The target is ferredoxin from Actinomycetes.

Target sequence: MMVGYWDPLPALEAAGDSGLVWRGDWSDRNWRNVPGPFYCGLTDTVWHLLDVAPDNVLCDDEDRGFVFRQPSDAVAVAGIVMTAHDDCYLGFARDGDEHWTVPAVREWWSERHRVEEWIDRVLPQWGANGDLAEAAGARRYSEYLAGELADDLRHYMFWLDCRRSPAPGECLPEL

Starting minibinder sequence: RRFLFQARYIFAKVIRNYGVSDVDVEAMSDAELQAWLASDDAQDVLDRAVEASDGEDEPVMDHLRERFLGQ

Predicted structure:
Amino acid sequence: MMVGYWDPLPALEAAGDSGLVWRGDWSDRNWRNVPGPFYCGLTDTVWHLLDVAPDNVLCDDEDRGFVFRQPSDAVAVAGIVMTAHDDCYLGFARDGDEHWTVPAVREWWSERHRVEEWIDRVLPQWGANGDLAEAAGARRYSEYLAGELADDLRHYMFWLDCRRSPAPGECLPEL
Amino acid sequence: RRFLFQARYIFAKVIRNYGVSDVDVEAMSDAELQAWLASDDAQDVLDRAVEASDGEDEPVMDHLRERFLGQ
């Protein structure tokens, strides 16, 4: 269980080729991106992302990328940088904190059924087609959405407001 | 061809994100885009984006110069 929000941007600044994950196209982002600093939309990192960042990123059934779980350590951040390395669109972005607000996170959460319905549609199709890595990614997203995501978003909302970890006993914002 | 599609996407993104030009690369034909990419105007867009970022985005703009402008 995460105790507080871990801001991944310092680890990104320390990673090699950090400039490849930079300002994004907020208006063109995949709606499946979980709120947080990293997000994606159009990308040219087809099957590469499944090798280097399978716990954090996926492409949807229209080959658009998204972050389904924000990185929680430097290894995961390095994986996201690796997904961007040969991406001619530079589709992975790091400026989500400039766009997300507490109300926007709540709105995304209130519409999370769209993600659940999409997962329910693609899982059997990917299973039947032998797209096992894609199906595993969708299952990870589904499990996260039903499990830890709510608490992680509450910590993120606190961090968006306060830019620090909560003190012991401090209440987190409600979704 | 993916090169022109990718160039159109990237330069539209730079222009939109930094607000550094009124040009609408998404409205250009492929021939117009090829000519524009060879022009000083494409270079100016990337130079202005570096300036708008106070130099912080120079590495990504250098990458774009190499990939799309032949530098």
């Amino acid at each position: 269980m995460m105790v507080g929000y871990w801001d991944p941007l310092p680890a990104l600044e320390a990673a090699g080729d950090s400039g490849l994950v930079w300002r994004g196209d907020w208006s063109d982002r995949n709606w499946r991106n979980v709120p947080g600093p990293f997000y994606c939309g159009l990308t040219d990192t087809v099957w590469h992302l499944l090798d280097v960042a399978p716990d954090n990123v996926l492409c949807d059934d229209e080959d658009r990328g998204f972050v389904f779980r924000q990185p929680s350590d430097a290894v995961a951040v390095a994986g996201i940088v690796m997904t961007a390395h040969d991406d001619c669109y530079l589709g992975f972005a790091r400026d989500g904190d400039e766009h997300w607000t507490v109300p926007a996170v709540r709105e995304w959460w209130s519409e999370r059924h769209r993600v659940e319905e999409w997962i329910d549609r693609v899982l059997p199709q990917w299973g039947a087609n032998g797209d096992l890595a894609e199906a595993a990614g969708a299952r990870r997203y589904s499990e996260y959405l039903a499990g830890e995501l709510a608490d992680d978003l509450r910590h993120y909302m606190f961090w968006l407001d306060c830019r620090r970890s909560p003190a012991p006993g401090e209440c987190l914002p409600e979704l | 061809r993916r090169f022109l599609f990718q160039a159109r996407y990237i330069f539209a993104k730079v222009i939109r994100n930094y607000g550094v030009s009124d040009v609408d690369v998404e409205a250009m034909s492929d021939a117009e885009l090829q000519a524009w990419l060879a022009s000083d105007d494409a270079q100016d867009v990337l130079d202005r984006a570096v300036e708008a970022s106070d130099g912080e985005d120079e590495p990504v703009m250098d990458h774009l110069r190499e990939r799309f402008l032949g530098q």

Every structure and binding outcome here is computed, and none is measured.

## Candidate 1: position 61

Changing methionine 61 to phenylalanine, in the binder's fourth helix, ranks worse than the starting design. Neither version docks reliably in the model, so contacts cannot explain the drop. The starting design remains the current lead.

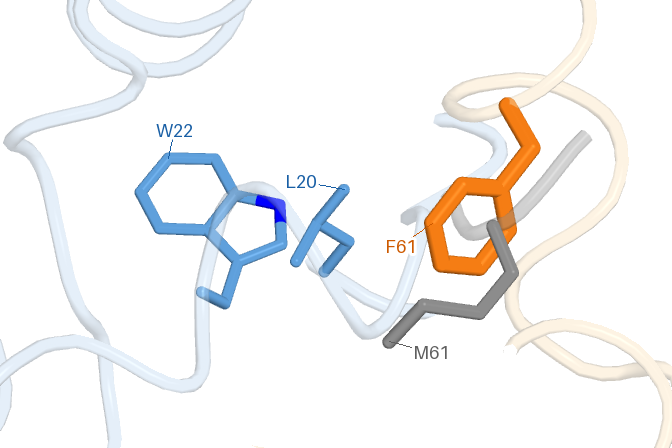
Methionine 61 to phenylalanine, with the old side chain gray, the new one orange, and target Leu20 and Trp22 blue. The close-ups each come from a single predicted structure, whose polar contacts are dashed; the text counts only contacts that most of the models share.

## Candidate 2: positions 9 and 13

Editing tyrosine 9 to histidine and lysine 13 to arginine, both in the first helix, leaves the ranking about level. Contacts do emerge: His9 touches target Leu42, while Arg13 lies against target Trp22, Gly24 and Asp25 and hydrogen-bonds to the backbone of Tyr89 and Leu90. A plausible interface is not necessarily an improvement, and neither edit is kept.

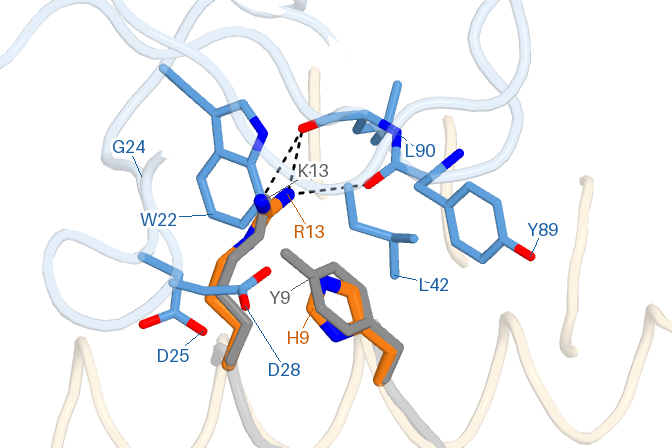
Tyrosine 9 to histidine and lysine 13 to arginine, with target Trp22, Asp25, Leu42, Tyr89 and Leu90.

## Candidate 3: positions 9 and 61

Pairing tyrosine 9 to arginine with methionine 61 to phenylalanine is predicted to weaken binding. The binder's placement stays uncertain. Phe61 already fared poorly alone, so Arg9 cannot be singled out.

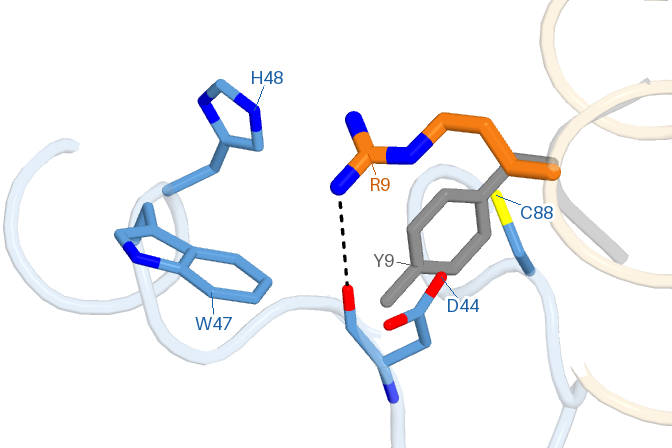
Tyrosine 9 to arginine, the old binder overlaid on the new pose, with target Asp44, Trp47 and His48.

## Candidate 4: positions 5 and 63

With phenylalanine 5 to leucine and histidine 63 to tryptophan, the score is essentially unchanged. The first helix loses a ring and the fourth gets a larger one, but no dependable interface appears. Both edits are dropped.

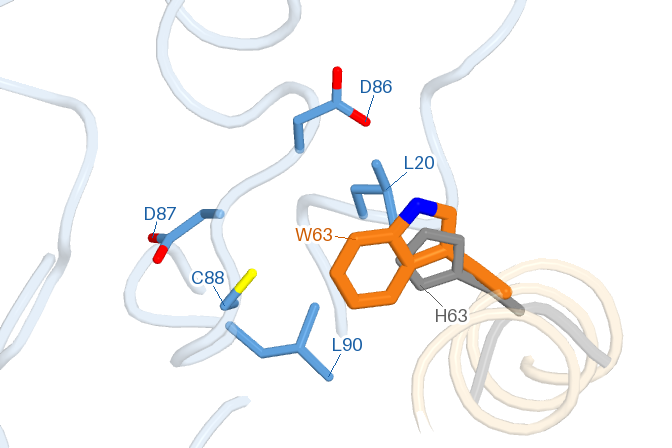
Histidine 63 to tryptophan, with target Leu20, Asp86, Asp87 and Cys88.

## Candidate 5: position 17

Asparagine 17 to arginine is inferior by the score. It puts a long, positive side chain on the first helix, but without a trustworthy pose the cause is unclear.

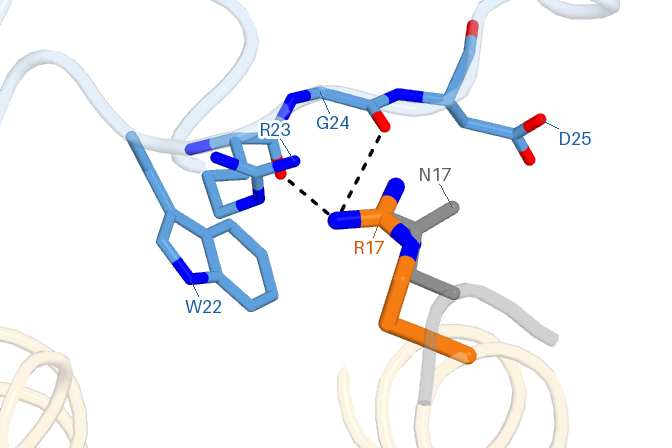
Asparagine 17 to arginine, with target Trp22, Arg23 and Asp25.

## Candidate 6: positions 61 and 64

Together, methionine 61 to isoleucine and leucine 64 to phenylalanine are predicted to diminish binding. Both keep the fourth helix hydrophobic while altering its shape. Docking remains unresolved, and their effects cannot be separated.

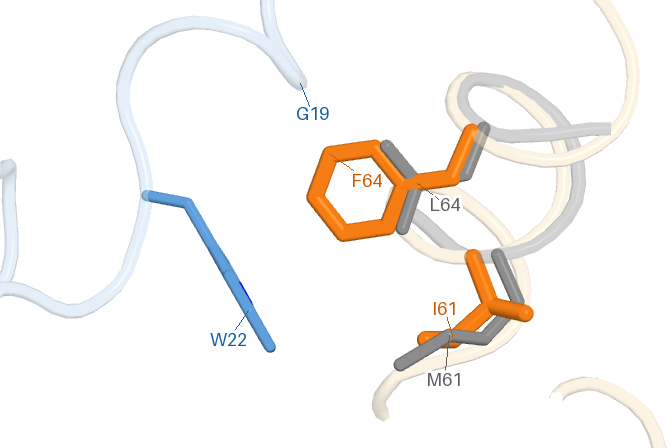
Methionine 61 to isoleucine and leucine 64 to phenylalanine, the old binder overlaid on the new pose, with target Gly19 and Trp22.

## Candidate 7: position 13

Lysine 13 to tryptophan ranks worse. A flexible, charged side chain becomes a bulky aromatic one, though no reliable contacts show why this hurts.

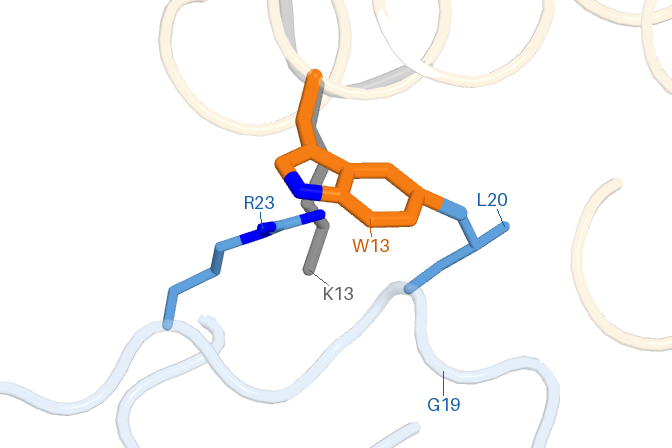
Lysine 13 to tryptophan, the old binder overlaid on the new pose, with target Leu20 and Arg23.

## Candidate 8: position 67

Arginine 67 to lysine makes little difference to predicted binding. The fourth helix keeps its positive charge, the pose stays uncertain, and the edit is set aside.

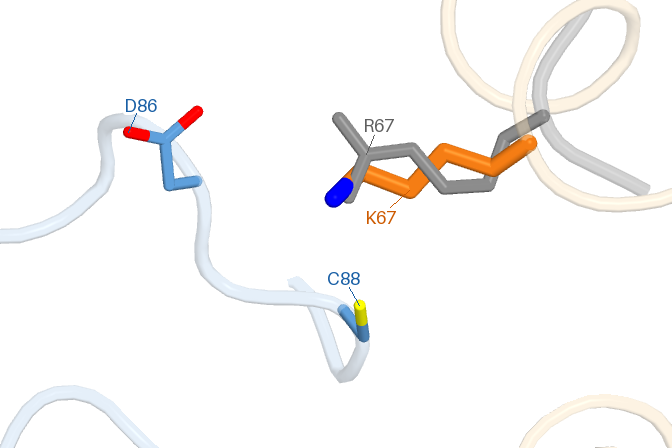
Arginine 67 to lysine, with target Asp86 and Cys88.

## Candidate 9: positions 9 and 16

The combination of tyrosine 9 to serine and arginine 16 to glutamate is inferior by the score. Losing a ring or reversing a charge could each matter, but there is no settled interface to inspect.

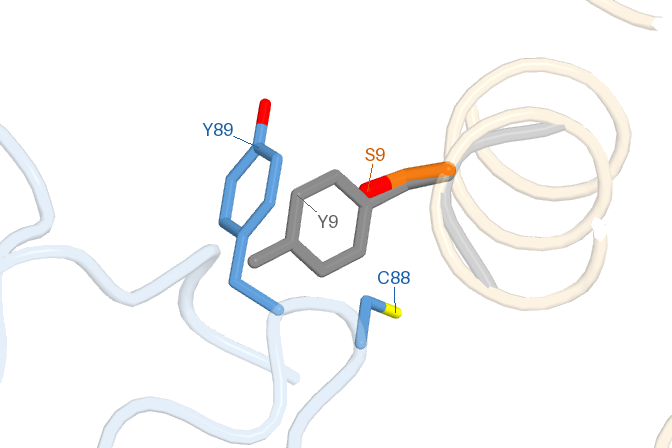
Tyrosine 9 to serine, the old binder overlaid on the new pose, with target Cys88 and Tyr89.

## Candidate 10: position 9

Tyrosine 9 to phenylalanine is predicted to weaken binding. Only the hydroxyl is removed, suggesting that it is useful, although neither pose is firm enough to identify a partner. The starting design is still the current lead.

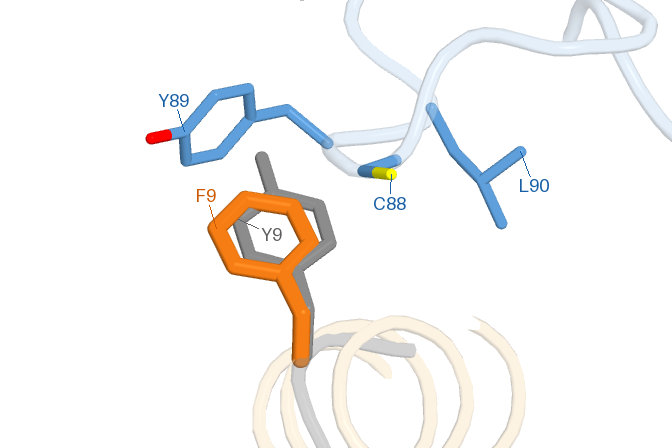
Tyrosine 9 to phenylalanine, the old binder overlaid on the new pose, with target Cys88, Tyr89 and Leu90.

## Candidate 11: positions 10 and 63

Isoleucine 10 to valine with histidine 63 to tyrosine ranks far better, and a well-defined pose appears. Val10, in the first helix, rests against target Leu90. Tyr63 meets target Leu20, Asp86, Asp87 and Cys88, hydrogen-bonding to Asp86 and the Cys88 backbone.

A ring with a polar tip plausibly suits this partly greasy, partly acidic loop surface, but neither edit can take sole credit. Both enter the current lead.

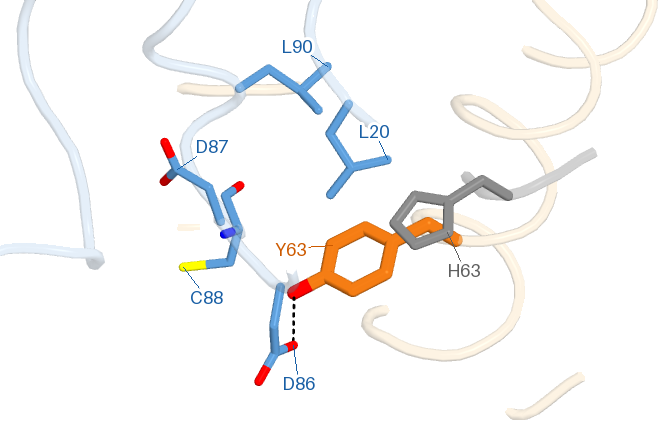
Histidine 63 to tyrosine, with target Leu20, Asp86, Asp87 and Cys88.

## Candidate 12: position 9

Tyrosine 9 to lysine is predicted to diminish binding greatly. In the current lead, Tyr9 hydrogen-bonds to target Asp28 and also nestles against Leu42 and Tyr89. With lysine, the pose becomes unreliable. Although lysine could pair with aspartate, the site seems to want both a ring and a hydrogen-bonding group, which also fits the earlier result with phenylalanine.

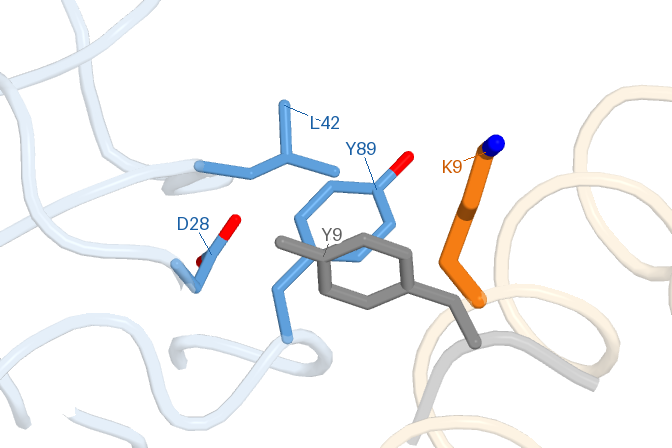
Tyrosine 9 to lysine, with target Asp28, Leu42 and Tyr89.

## Candidate 13: positions 9 and 13

Making both tyrosine 9 to leucine and lysine 13 to tyrosine ranks far worse. Lys13 in the current lead lies along target Trp22 and Asp25, forms a salt bridge with Asp28, and hydrogen-bonds to the backbone of Tyr89 and Leu90. The edits remove its charge and the hydroxyl at position 9, both partners of target Asp28. Either loss might explain why docking is no longer secure.

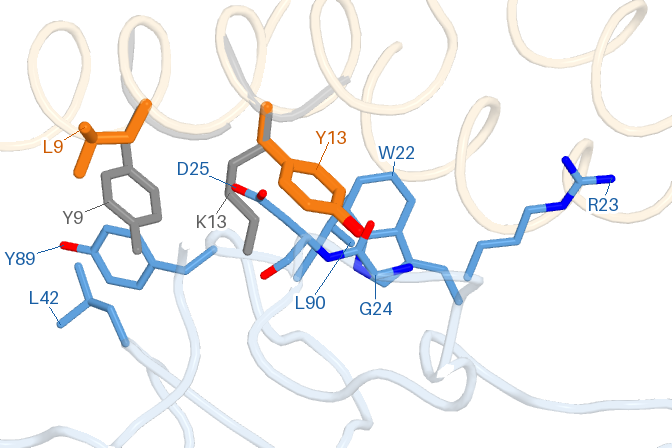
Tyrosine 9 to leucine and lysine 13 to tyrosine, overlaid on the earlier pose, with target Trp22, Asp25, Leu42 and Tyr89.

## Candidate 14: position 63

Tyrosine 63 to arginine is far inferior by the score. Arg63 retains only the contact with target Leu20, giving up the Asp86 to Cys88 stretch and its hydrogen bonds. Binder Val60 also loses target Leu20, and binder Phe68 loses target Cys88. Tyrosine may therefore help seat the whole fourth helix, a role that positive charge near aspartates does not fill.

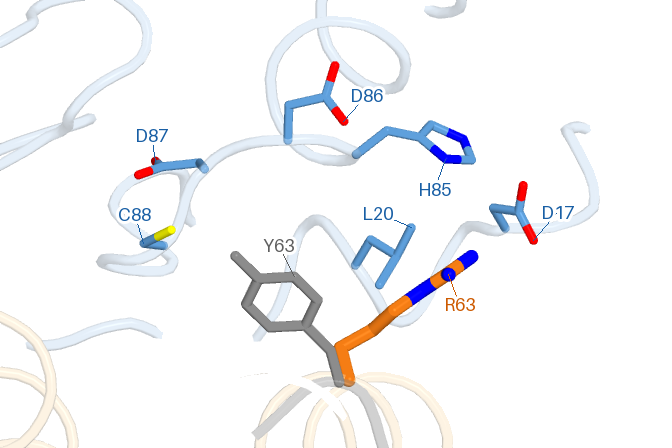
Tyrosine 63 to arginine, with target Leu20, Asp86, Asp87 and Cys88.

## Candidate 15: positions 13 and 68

Lysine 13 to isoleucine plus phenylalanine 68 to methionine is predicted to weaken binding sharply, and the model cannot place the binder with confidence. Isoleucine has no way to reproduce lysine's salt bridge or hydrogen bonds. However, the ring of Phe68, which touched target Cys88, is gone too, so either edit may be responsible.

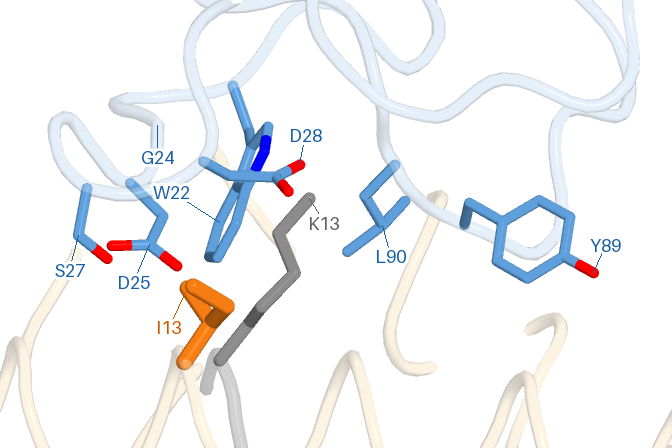
Lysine 13 to isoleucine, overlaid on the earlier pose, with target Trp22, Asp25, Asp28, Tyr89 and Leu90.

## Candidate 16: position 14

Valine 14 to isoleucine is predicted to boost binding. Val14, in the first helix, has no consistent contact with the target, whereas Ile14 reaches target Trp22. One extra carbon probably closes a gap beside the ring while preserving hydrophobic character. The edit joins the current lead.

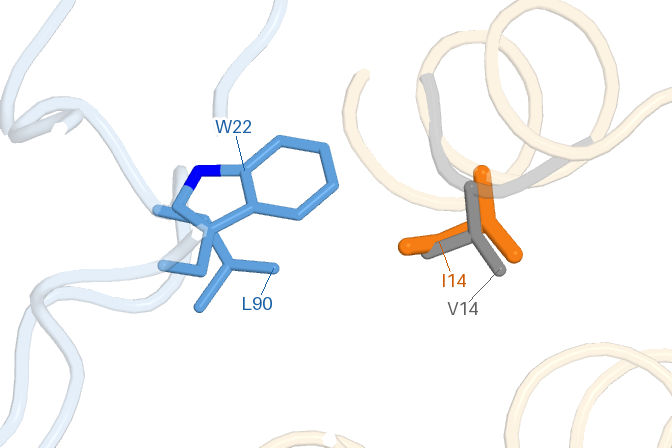
Valine 14 to isoleucine, with target Trp22 and Leu90.

## Candidate 17: position 63

Tyrosine 63 to arginine, now alongside Ile14, again ranks far worse. Tyr63 had covered target Leu20 and Asp86 to Cys88, with a hydrogen bond to Asp86, and without it no convincing pose remains. The added contact on the first helix apparently cannot compensate, and tyrosine stays.

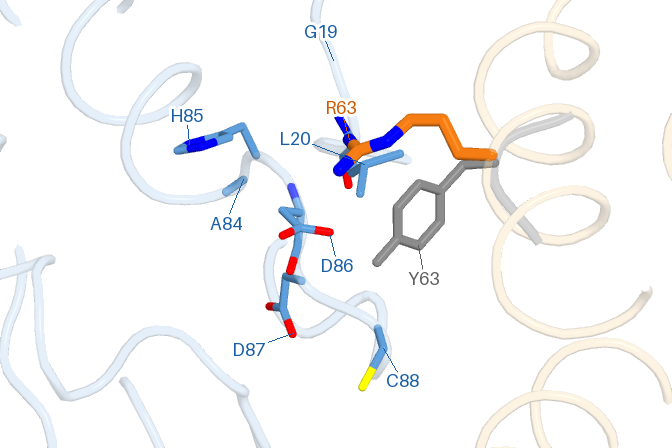
Tyrosine 63 to arginine, overlaid on the earlier pose, with target Leu20, Asp86, Asp87 and Cys88.

## Candidate 18: position 17

Asparagine 17 to valine is superior by the score. Asn17 touches target Trp22 and Asp25 and hydrogen-bonds to the latter. Val17 gives up that bond, keeps both neighbors and adds target Arg23. A compact nonpolar group may be worth more here than an exposed hydrogen bond, consistent with arginine's poor showing in the starting design. The edit is kept.

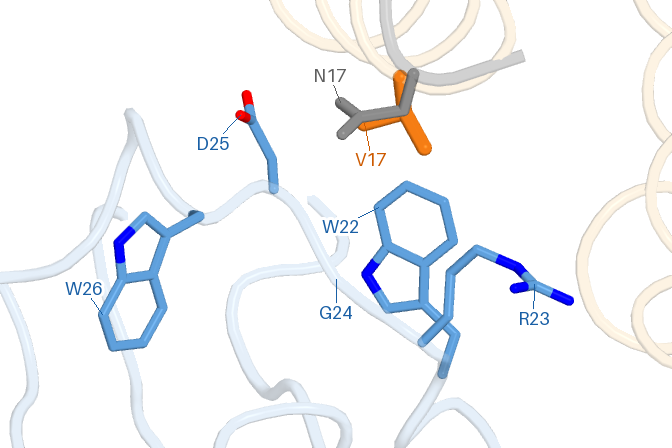
Asparagine 17 to valine, with target Trp22, Arg23 and Asp25.

## The resulting design

Candidate 18 is the best overall, carrying Val10, Ile14, Val17 and Tyr63. It ranks far better than the start, and its interface is predicted with confidence.

Final sequence: RRFLFQARYVFAKIIRVYGVSDVDVEAMSDAELQAWLASDDAQDVLDRAVEASDGEDEPVMDYLRERFLGQ

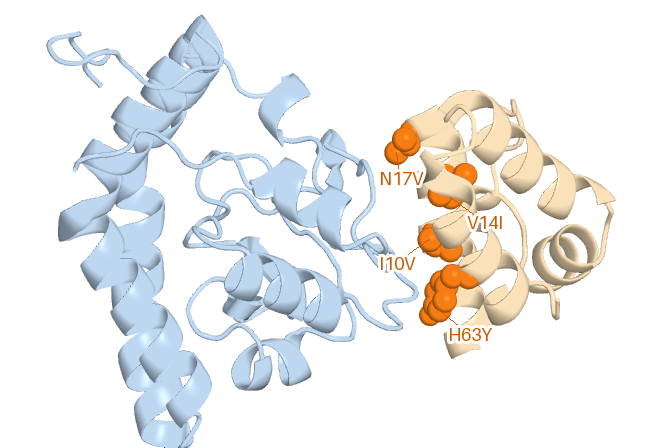
The final complex, with the target pale blue, the binder pale orange, and side chains that differ from the start as orange spheres.

## What this target wants

The predictions favor two binder helices lying across a surface made mostly of target loops. On the first helix, they favor tyrosine at 9 and lysine at 13, which both engage target Asp28 while reaching its neighbors at the interface. Arginine at 13 makes similar backbone bonds but was tried only alongside His9. Compact hydrophobic side chains suit the positions nearby: Val10 against target Tyr89 and Leu90, and Ile14 and Val17 against target Trp22.

On the fourth helix, they favor tyrosine at 63, spanning target Leu20 and Asp86 to Cys88. Binder Val60 and Leu64 cover target Leu90, while binder Arg67 and Phe68 meet target Cys88. Salt bridges complete the modelled interface, joining binder Arg16 to target Asp25, binder Glu56 to target Arg23 and Arg94, and binder Asp57 to target Arg23. Their individual value is untested.

The predictions argue against stripping the ring or hydroxyl from Tyr9, making position 13 aromatic or hydrophobic, and placing phenylalanine at 61, though some of that evidence comes from paired edits or uncertain poses. They also disfavor adding positive charge merely because aspartates are close: Lys9 and Arg63 both rank far below the tyrosines they replace.